User: How can an antibody grip a patch where positive charges lie right beside exposed hydrophobic side chains? The target is a BolA family transcriptional regulator from Pseudomonadota.

Target sequence: MLEKIKTILTENFNPTHLEVEDDSYRHRNHAGAKEHGGGHYNVIVVSHKFEGLNSLKRHRLVNAALKGDFESNAIHALAIKAHTPDEWSQHNKPLEG

Starting antibody Fv: VH: QVQLVQSGAEVKKPGSSVKVSCKASGYTFTYYFIHWVRQAPGQGLEWMGWIAPSSGDTQYNEKFKGRVTITADKSTSTAYMELSSLRSEDTAVYYCARDVKSFDYWGQGTTVTVSS VL: DIQMTQSPSSLSASVGDRVTITCKASQNVGSNLAWYQQKPGKAPKSLISSDGTLQSGVPSRFSGSGSGTDFTLTISSLQPEDFATYFCQQDNSDVSTFGQGTKVEIK

Here is the predicted structure of the unmutated complex.
Amino acid sequence: MLEKIKTILTENFNPTHLEVEDDSYRHRNHAGAKEHGGGHYNVIVVSHKFEGLNSLKRHRLVNAALKGDFESNAIHALAIKAHTPDEWSQHNKPLEG
Amino acid sequence: QVQLVQSGAEVKKPGSSVKVSCKASGYTFTYYFIHWVRQAPGQGLEWMGWIAPSSGDTQYNEKFKGRVTITADKSTSTAYMELSSLRSEDTAVYYCARDVKSFDYWGQGTTVTVSS
Amino acid sequence: DIQMTQSPSSLSASVGDRVTITCKASQNVGSNLAWYQQKPGKAPKSLISSDGTLQSGVPSRFSGSGSGTDFTLTISSLQPEDFATYFCQQDNSDVSTFGQGTKVEIK
């Protein structure tokens, strides 16, 4: 499942940075995971395709790309961080205190 | 069939808090965002914020930041909106709405009356 | 915040009339504008989504046009069930805002 998410997000967003983490073990006792059998995933996707889009629209695009996997319950829960490359470089700047 | 069923009407004193629930059914709760919108008597619609139930991420209208908290319980497919430090101008009907490309399904509304 | 100004704030019309409601944004919102209908005591109902799509079950007499800052909702032949209040909504910025509403009344 983790490789499928990476492939779909790569094809849809041509990301400059992509992290996909299977977090199902931390959530193994969560009622949703037990009932549905689907995994929990954390995603960081950085793409020029998010330029000019607010946070809501970025989340919509990511959810739309993975809609089939939500519908099949292969993904039970998905934590999304969607950034532009400029935003990502600013988030990673060291702070001098 | 998609449904959003909200908790019942509330009468509150100024300075108190209210927590309104929104139970979703007929779709995968974590796939779509929930927005909260209010409408004061005889007034227009005012957007309060949204939650992504999958992650718990939220965004609030600055007007309400500090007084509004939006949460979701994935195990019960229920979103919540809590508004604190209530004032008379918070008297309104509060709606939850599912977001696709617009607010395609709305709850029935919860009337909150704030009176001394 | 992006301010949305609807015109007119109210209008009176007869069944069969062509009705036009405008919505003006204080900033360019692209095509990110939706339209809603609300009847008294009811939740709003989506008519036209922010991609310009007419929502399922909404009659074809409803149409939306415009981009940038100027948008129009048109009802080509007003029906008795169309007497309601209509709202536009922008979702271009992170803080979504609605127009103040246009009440369509029986003449």

Model: It has to cover the nonpolar surface while giving nearby charges partners to replace the water they lose. All structures and outcomes here are computed, not measured. Numbering runs sequentially along each chain, without an antibody scheme.

At the start, heavy Phe33, His35 and Trp50 surround target Leu56. Heavy Asp99 pairs with target Arg60, and light Asp91 with target Lys57 and Arg60. Heavy CDR1 reaches target Phe70 and His76, while the light CDR3 backbone hydrogen-bonds to target Asn54.

User: What happens with heavy Tyr31→Arg, Tyr32→Phe and Asp99→Glu?

Model: Predicted binding is reduced relative to the start. Heavy Tyr31 originally lies against target Lys67 and Phe70, heavy Tyr32 grazes that lysine, and heavy Asp99 holds target Arg60. The variant cannot be placed reliably, so its contacts are unknown. Arginine may repel the lysine, or the longer glutamate may misalign the salt bridge.

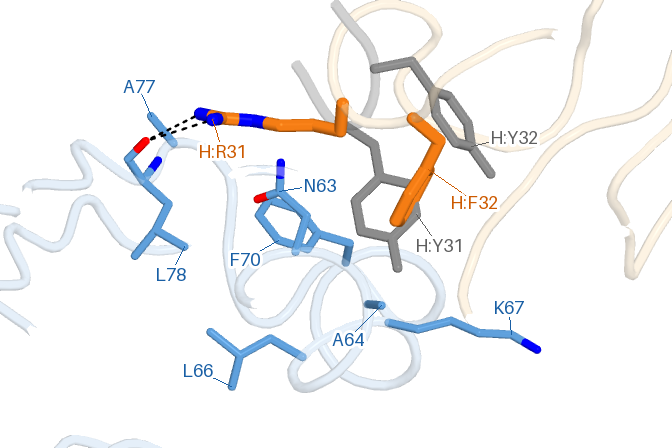
Heavy Tyr31→Arg and Tyr32→Phe near target Lys67 and Phe70, with old side chains gray, new ones orange and target residues blue. The close-ups each come from a single predicted structure, whose polar contacts are dashed; some don't hold up in repeat predictions, and the text doesn't count them.

User: And heavy Phe33→Ile with Trp50→Met?

Model: This variant comes out behind in the prediction. Both original rings rest on target Leu56, and heavy Phe33 also meets target His59. No dependable arrangement emerges for the replacements, suggesting that hydrophobic character alone may not replace broad aromatic faces.

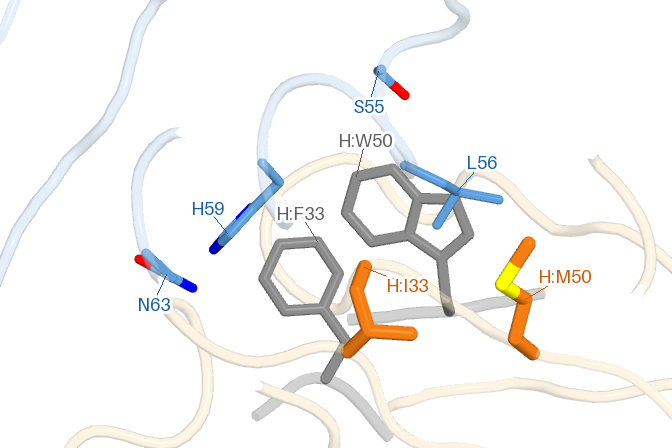
Heavy Phe33→Ile and Trp50→Met beside target Leu56 and His59.

User: What about heavy Thr28→Gly and Asp57→Asn with light Asn32→Asp?

Model: Predicted affinity rises, making this the running best. In light CDR1, Asp32 turns simple contact with target Lys57 into a salt bridge. In heavy CDR2, Asn57 settles against target His59 and hydrogen-bonds to the target Ile80 backbone, both of which aspartate only brushes. Heavy Gly28 gives up a faint contact with target Phe70. Either new polar interaction could explain the gain.

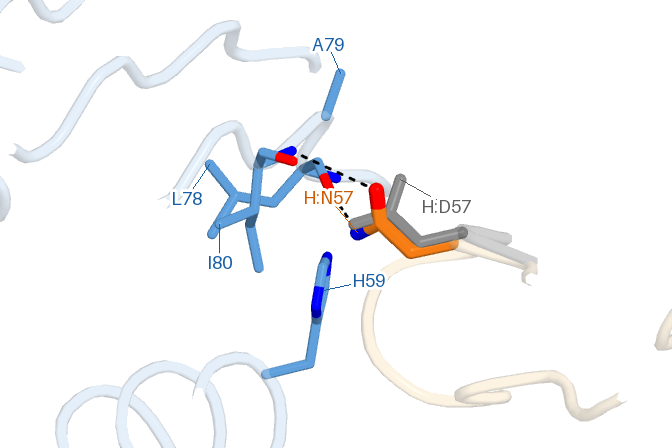
Heavy Asp57→Asn near target His59 and Ile80, with the old binder overlaid on the new pose.

User: How do light Asp91→Phe and Asn92→Met fare?

Model: The modelled interaction gets much weaker. In the running best, both CDR3 residues bond through their backbones to target Asn54, and light Asp91 pairs with target Lys57. The new geometry is uncertain, but phenylalanine cannot supply that charge.

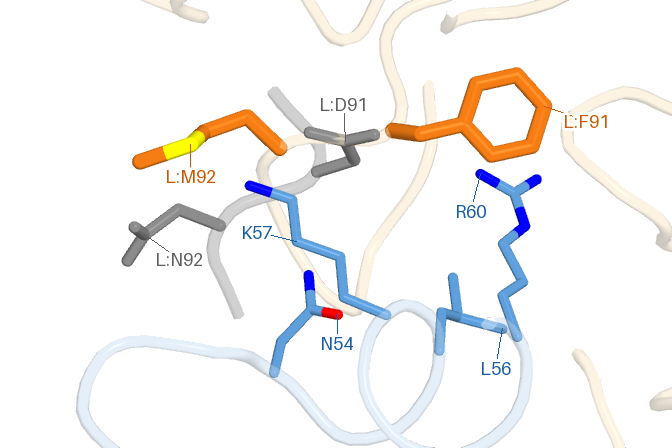
Light Asp91→Phe and Asn92→Met near target Asn54, Lys57 and Arg60.

User: Light Ser31→Tyr and Ser93→Asp?

Model: The pair is predicted to diminish binding. Light position 31 has no lasting contact either way, and light position 93 keeps its backbone bond to target Asn54. Neighbouring light Asn92 loses its own bond to that residue, perhaps because the loop adjusts.

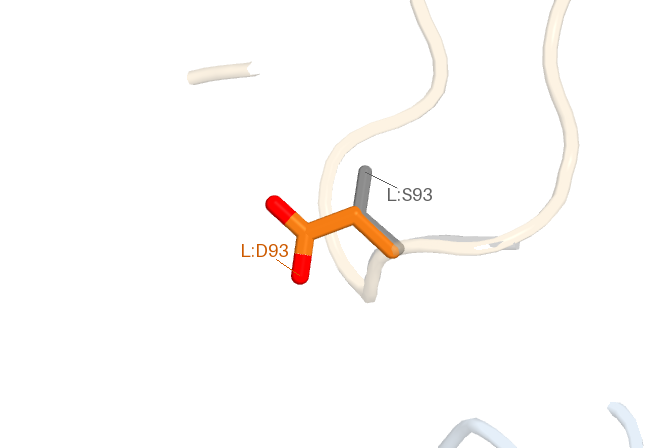
Light Ser93→Asp, with no target residue close enough to draw.

User: What do heavy Lys101→Leu and light Asn92→Ser do?

Model: Predicted affinity falls sharply. Beforehand, heavy Lys101 in CDR3 only skims target Arg60, and light Asn92 meets target Asn54 through backbone atoms that serine also has. The variant has no trustworthy placement, and these contacts do not explain so large a loss.

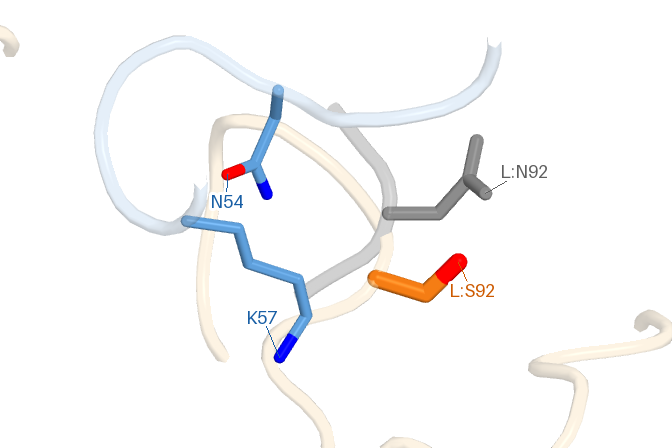
Light Asn92→Ser near target Asn54 and Lys57.

User: And heavy Ser54→Thr with light Asp91→Tyr?

Model: Predicted binding is greatly reduced. Heavy Ser54 hydrogen-bonds to target Asn63 and touches target Phe70, where an added methyl might crowd it. The new contacts are unresolved, but light position 91 again trades the acid facing target Lys57 for a bulky ring, a plausible cost.

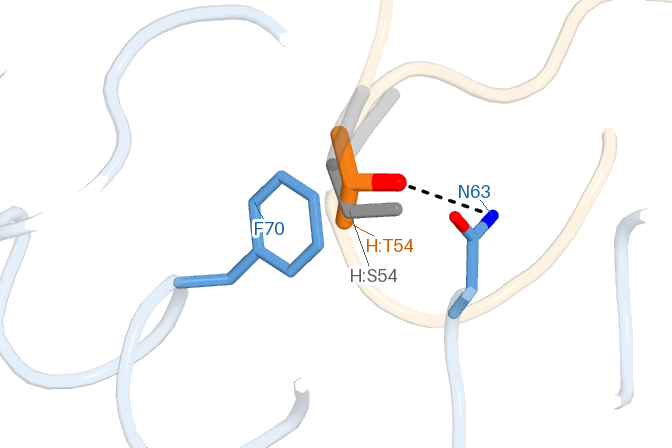
Heavy Ser54→Thr beside target Asn63 and Phe70.

User: What follows from heavy Ala52→Ser and Gln59→His?

Model: Predicted binding is essentially unchanged, and neither substitution is kept. The serine hydroxyl turns a glancing contact with target Asn63 into a hydrogen bond. Meanwhile heavy position 59 stops brushing target Ser55 and Leu56, and heavy His35 comes off that leucine. The gain and losses may cancel.

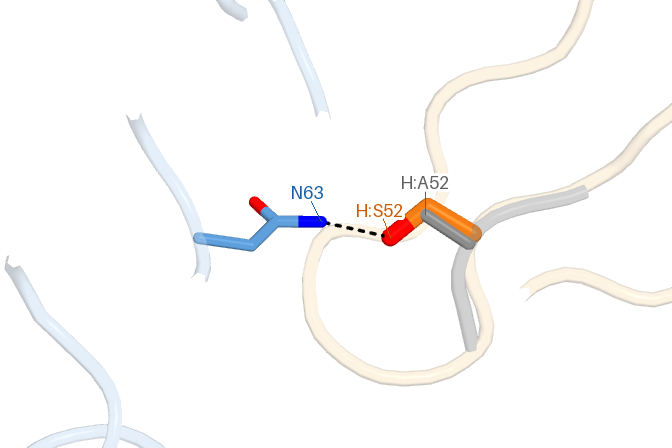
Heavy Ala52→Ser beside target Asn63.

User: Heavy Asn57→Met with light Ser93→Tyr?

Model: That combination comes out far behind in the prediction. Methionine lacks the amide with which heavy Asn57 can bond to the target Ile80 backbone, and tyrosine adds bulk where light Ser93 meets target Asn54. Without a reliable structure, either remains a possible cause.

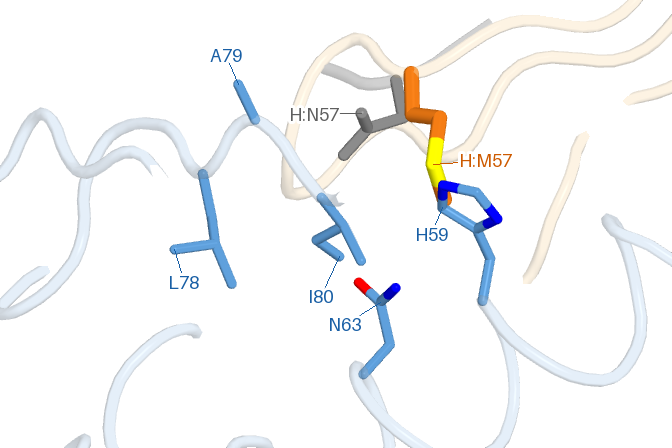
Heavy Asn57→Met near target His59 and Ile80, with the variant overlaid on the earlier pose.

User: How about heavy Phe33→Leu and Ser55→Phe with light Asn92→Asp?

Model: The modelled interaction gets weaker. Heavy Leu33 keeps target Leu56 and His59 but no longer reaches Arg60 and Asn63. Heavy Phe55 lies against target Ala79 and Lys81, giving up serine's contact with Phe70 and backbone bond with Leu78. Heavy Asn57 also loses its bond to target Ile80. Light Asp92 adds a salt bridge to target Lys57, apparently too little to compensate.

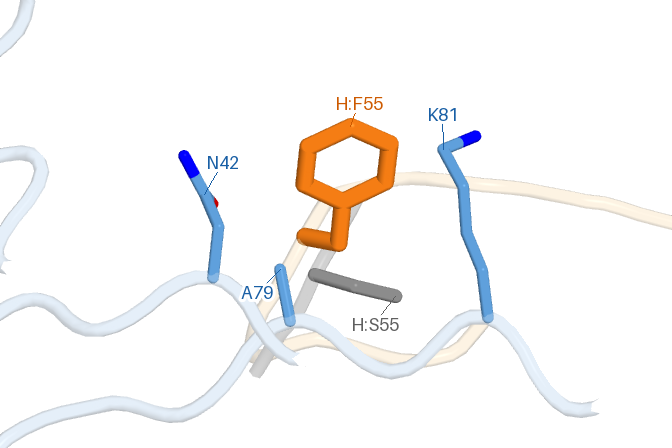
Heavy Ser55→Phe near target Ala79 and Lys81, with the old binder overlaid on the new pose.

User: And heavy Asn57→Thr with Lys101→Phe?

Model: Together they are predicted to diminish binding severely. The shorter threonine may miss the target Ile80 backbone that asparagine reaches, while phenylalanine adds a large nonpolar group near target Arg60. Both ideas are tentative, since the variant's position on the target is unclear.

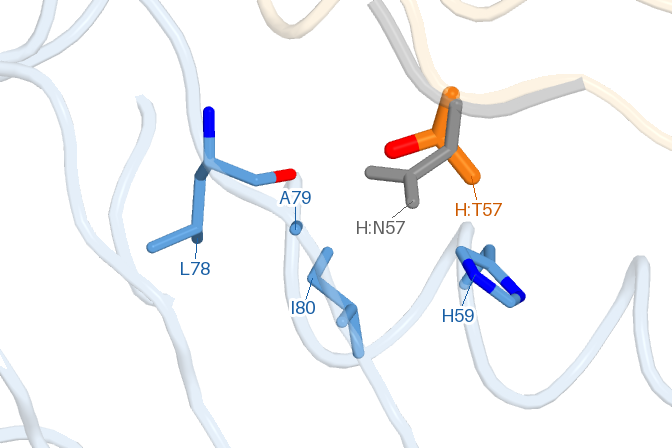
Heavy Asn57→Thr near target His59 and Ile80, with the variant overlaid on the earlier pose.

User: What about heavy Gly28→Thr and Tyr31→His?

Model: Predicted binding is improved, and both enter the running best. Heavy position 28 regains its starting threonine without a stable contact. Heavy His31, like tyrosine, touches target Lys67 and Glu71 and hydrogen-bonds to the latter. The contacts leave the gain unexplained.

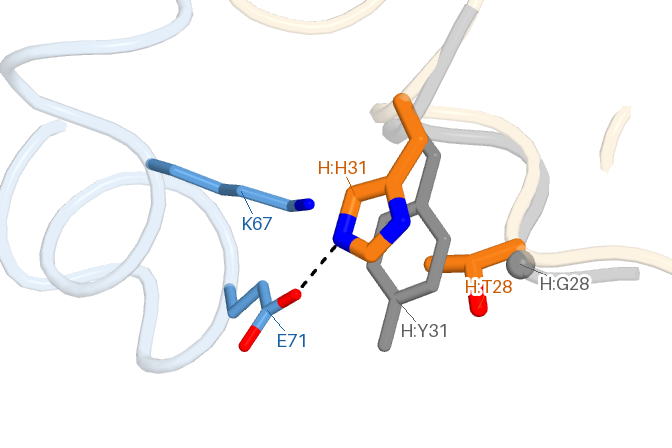
Heavy Tyr31→His and Gly28→Thr with target Lys67 and Glu71.

User: Heavy Asn57→Tyr and Lys101→Asp?

Model: The modelled interaction gets stronger, so both carry forward. Heavy Tyr57 stays against target His59 but exchanges asparagine's bonds to the target Leu78 and Ile80 backbone for packing and a hydrogen bond with target Ser55. Heavy Asp101, like lysine, only grazes target Arg60, though its negative charge may suit that neighbourhood.

The antibody also shifts. Heavy Thr30 gains the target His76 backbone and Ala77, heavy His31 moves from target Lys67 and Glu71 to Phe70, and heavy Phe33 leaves target Leu56. Neither substitution can be credited alone.

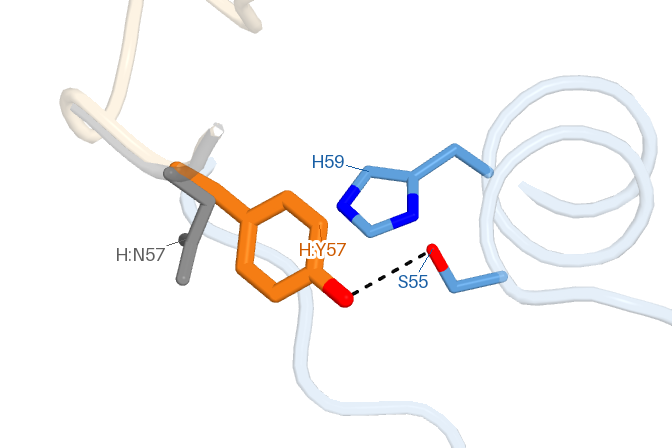
Heavy Asn57→Tyr near target Ser55 and His59, with the old binder overlaid on the new pose.

User: What happens with heavy Thr30→Phe and Trp50→Thr plus light Asp91→Trp?

Model: Predicted affinity falls steeply. In the running best, heavy Thr30 bonds to the target His76 backbone, heavy Trp50 covers target Leu56 and His59, and light Asp91 pairs with target Lys57 and Arg60. No credible complex emerges, plausibly because a hydroxyl, a broad ring and a charge all leave their partners at once.

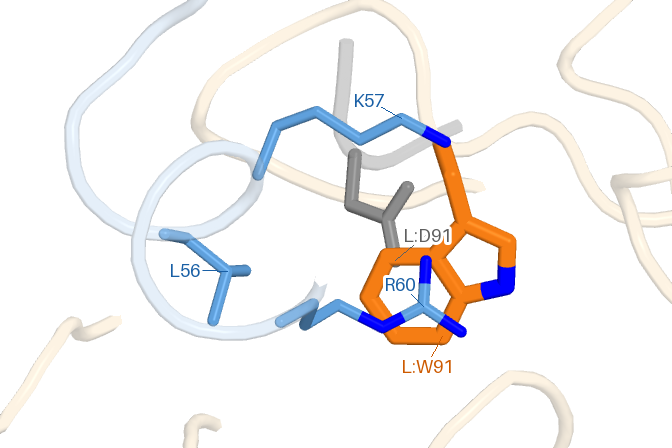
Light Asp91→Trp near target Leu56, Lys57 and Arg60.

User: And heavy His31→Tyr with Asp99→Gly?

Model: In the prediction, this variant comes out far behind. Glycine removes the heavy CDR3 salt bridge to target Arg60. Heavy Tyr31 meets target Asn63, Ala64, Lys67 and Phe70 but lacks histidine's bonds to the target Ile75 and His76 backbone. As the antibody moves, heavy Phe33 regains target Leu56 while heavy Thr30 loses target His76 and Ala77. The added packing seemingly cannot repay the lost polar interactions.

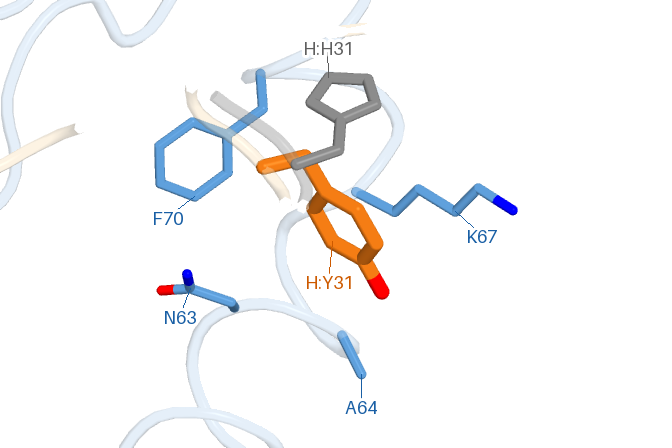
Heavy His31→Tyr near target Asn63, Lys67 and Phe70, with the old binder overlaid on the new pose.

User: How do heavy Thr30→Tyr and His35→Val fare?

Model: Predicted binding is reduced by a wide margin. Heavy Tyr30 engages target Phe70 in place of His76 and Ala77, and the smaller heavy Val35 loses target Leu56. The shifted antibody gains some contacts, including a bond from heavy Ser55 to target Leu78, but heavy His31 releases the target Ile75 and His76 backbone. Losing that loop may be part of the cost.

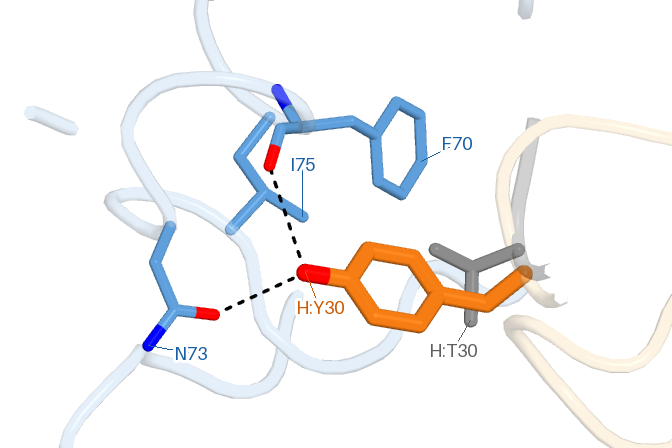
Heavy Thr30→Tyr near target Phe70, Asn73 and Ile75, with the old binder overlaid on the new pose.

User: Heavy His31→Tyr with light Asp32→Leu?

Model: The modelled interaction gets far weaker. Leucine cannot keep the salt bridge from light Asp32 to target Lys57, and tyrosine may not fit where heavy His31 bonds to target Ile75 and His76. The new contacts are unknown, and the two effects cannot be separated.

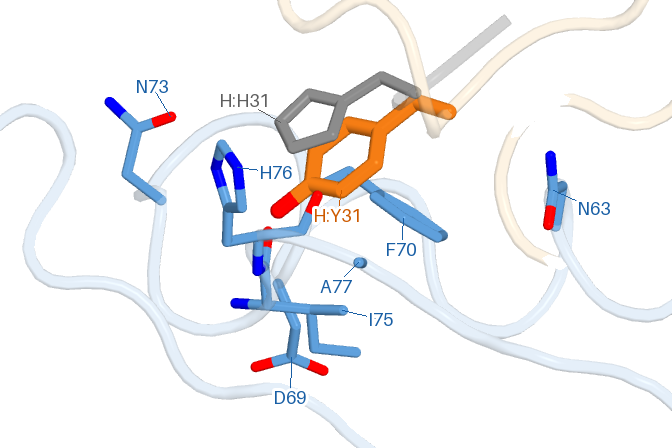
Heavy His31→Tyr near target Phe70, Ile75 and His76, with the variant overlaid on the earlier pose.

User: Which design is best overall?

Model: It is the one carrying heavy Tyr31→His, Asp57→Tyr and Lys101→Asp with light Asn32→Asp. Its predicted binding is greatly improved over the start, with moderate confidence in the modelled interface.

Final sequence: VH: QVQLVQSGAEVKKPGSSVKVSCKASGYTFTHYFIHWVRQAPGQGLEWMGWIAPSSGYTQYNEKFKGRVTITADKSTSTAYMELSSLRSEDTAVYYCARDVDSFDYWGQGTTVTVSS VL: DIQMTQSPSSLSASVGDRVTITCKASQNVGSDLAWYQQKPGKAPKSLISSDGTLQSGVPSRFSGSGSGTDFTLTISSLQPEDFATYFCQQDNSDVSTFGQGTKVEIK

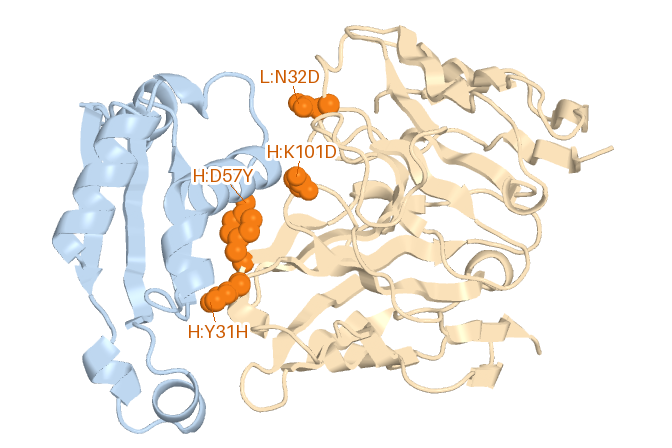
The whole final complex, with the target pale blue, the binder pale orange and side chains that differ from the start as orange spheres.

User: What does this target want from a binder?

Model: The predictions favor aspartates facing target Lys57 and Arg60, with salt bridges from light positions 32 and 91 and heavy position 99. Heavy Asp101 may add a looser attraction. Beside these charges, they favor the rings of heavy Phe33, His35 and Trp50 over the patch formed by target Leu56 and His59.

At the edges they favor hydrogen bonding: heavy Thr30 and His31 to the backbone of the target Ile75 and His76 loop, a small heavy Ser54 to target Leu78, heavy Tyr57 to target Ser55, and the light CDR3 backbone to target Asn54.

They disfavor removing those acids, putting aromatics at light position 91, shrinking the central rings, adding bulk at heavy positions 30 and 55, and placing hydrophobic residues at heavy position 101. Every variant combines substitutions, so each preference at a single position remains an inference.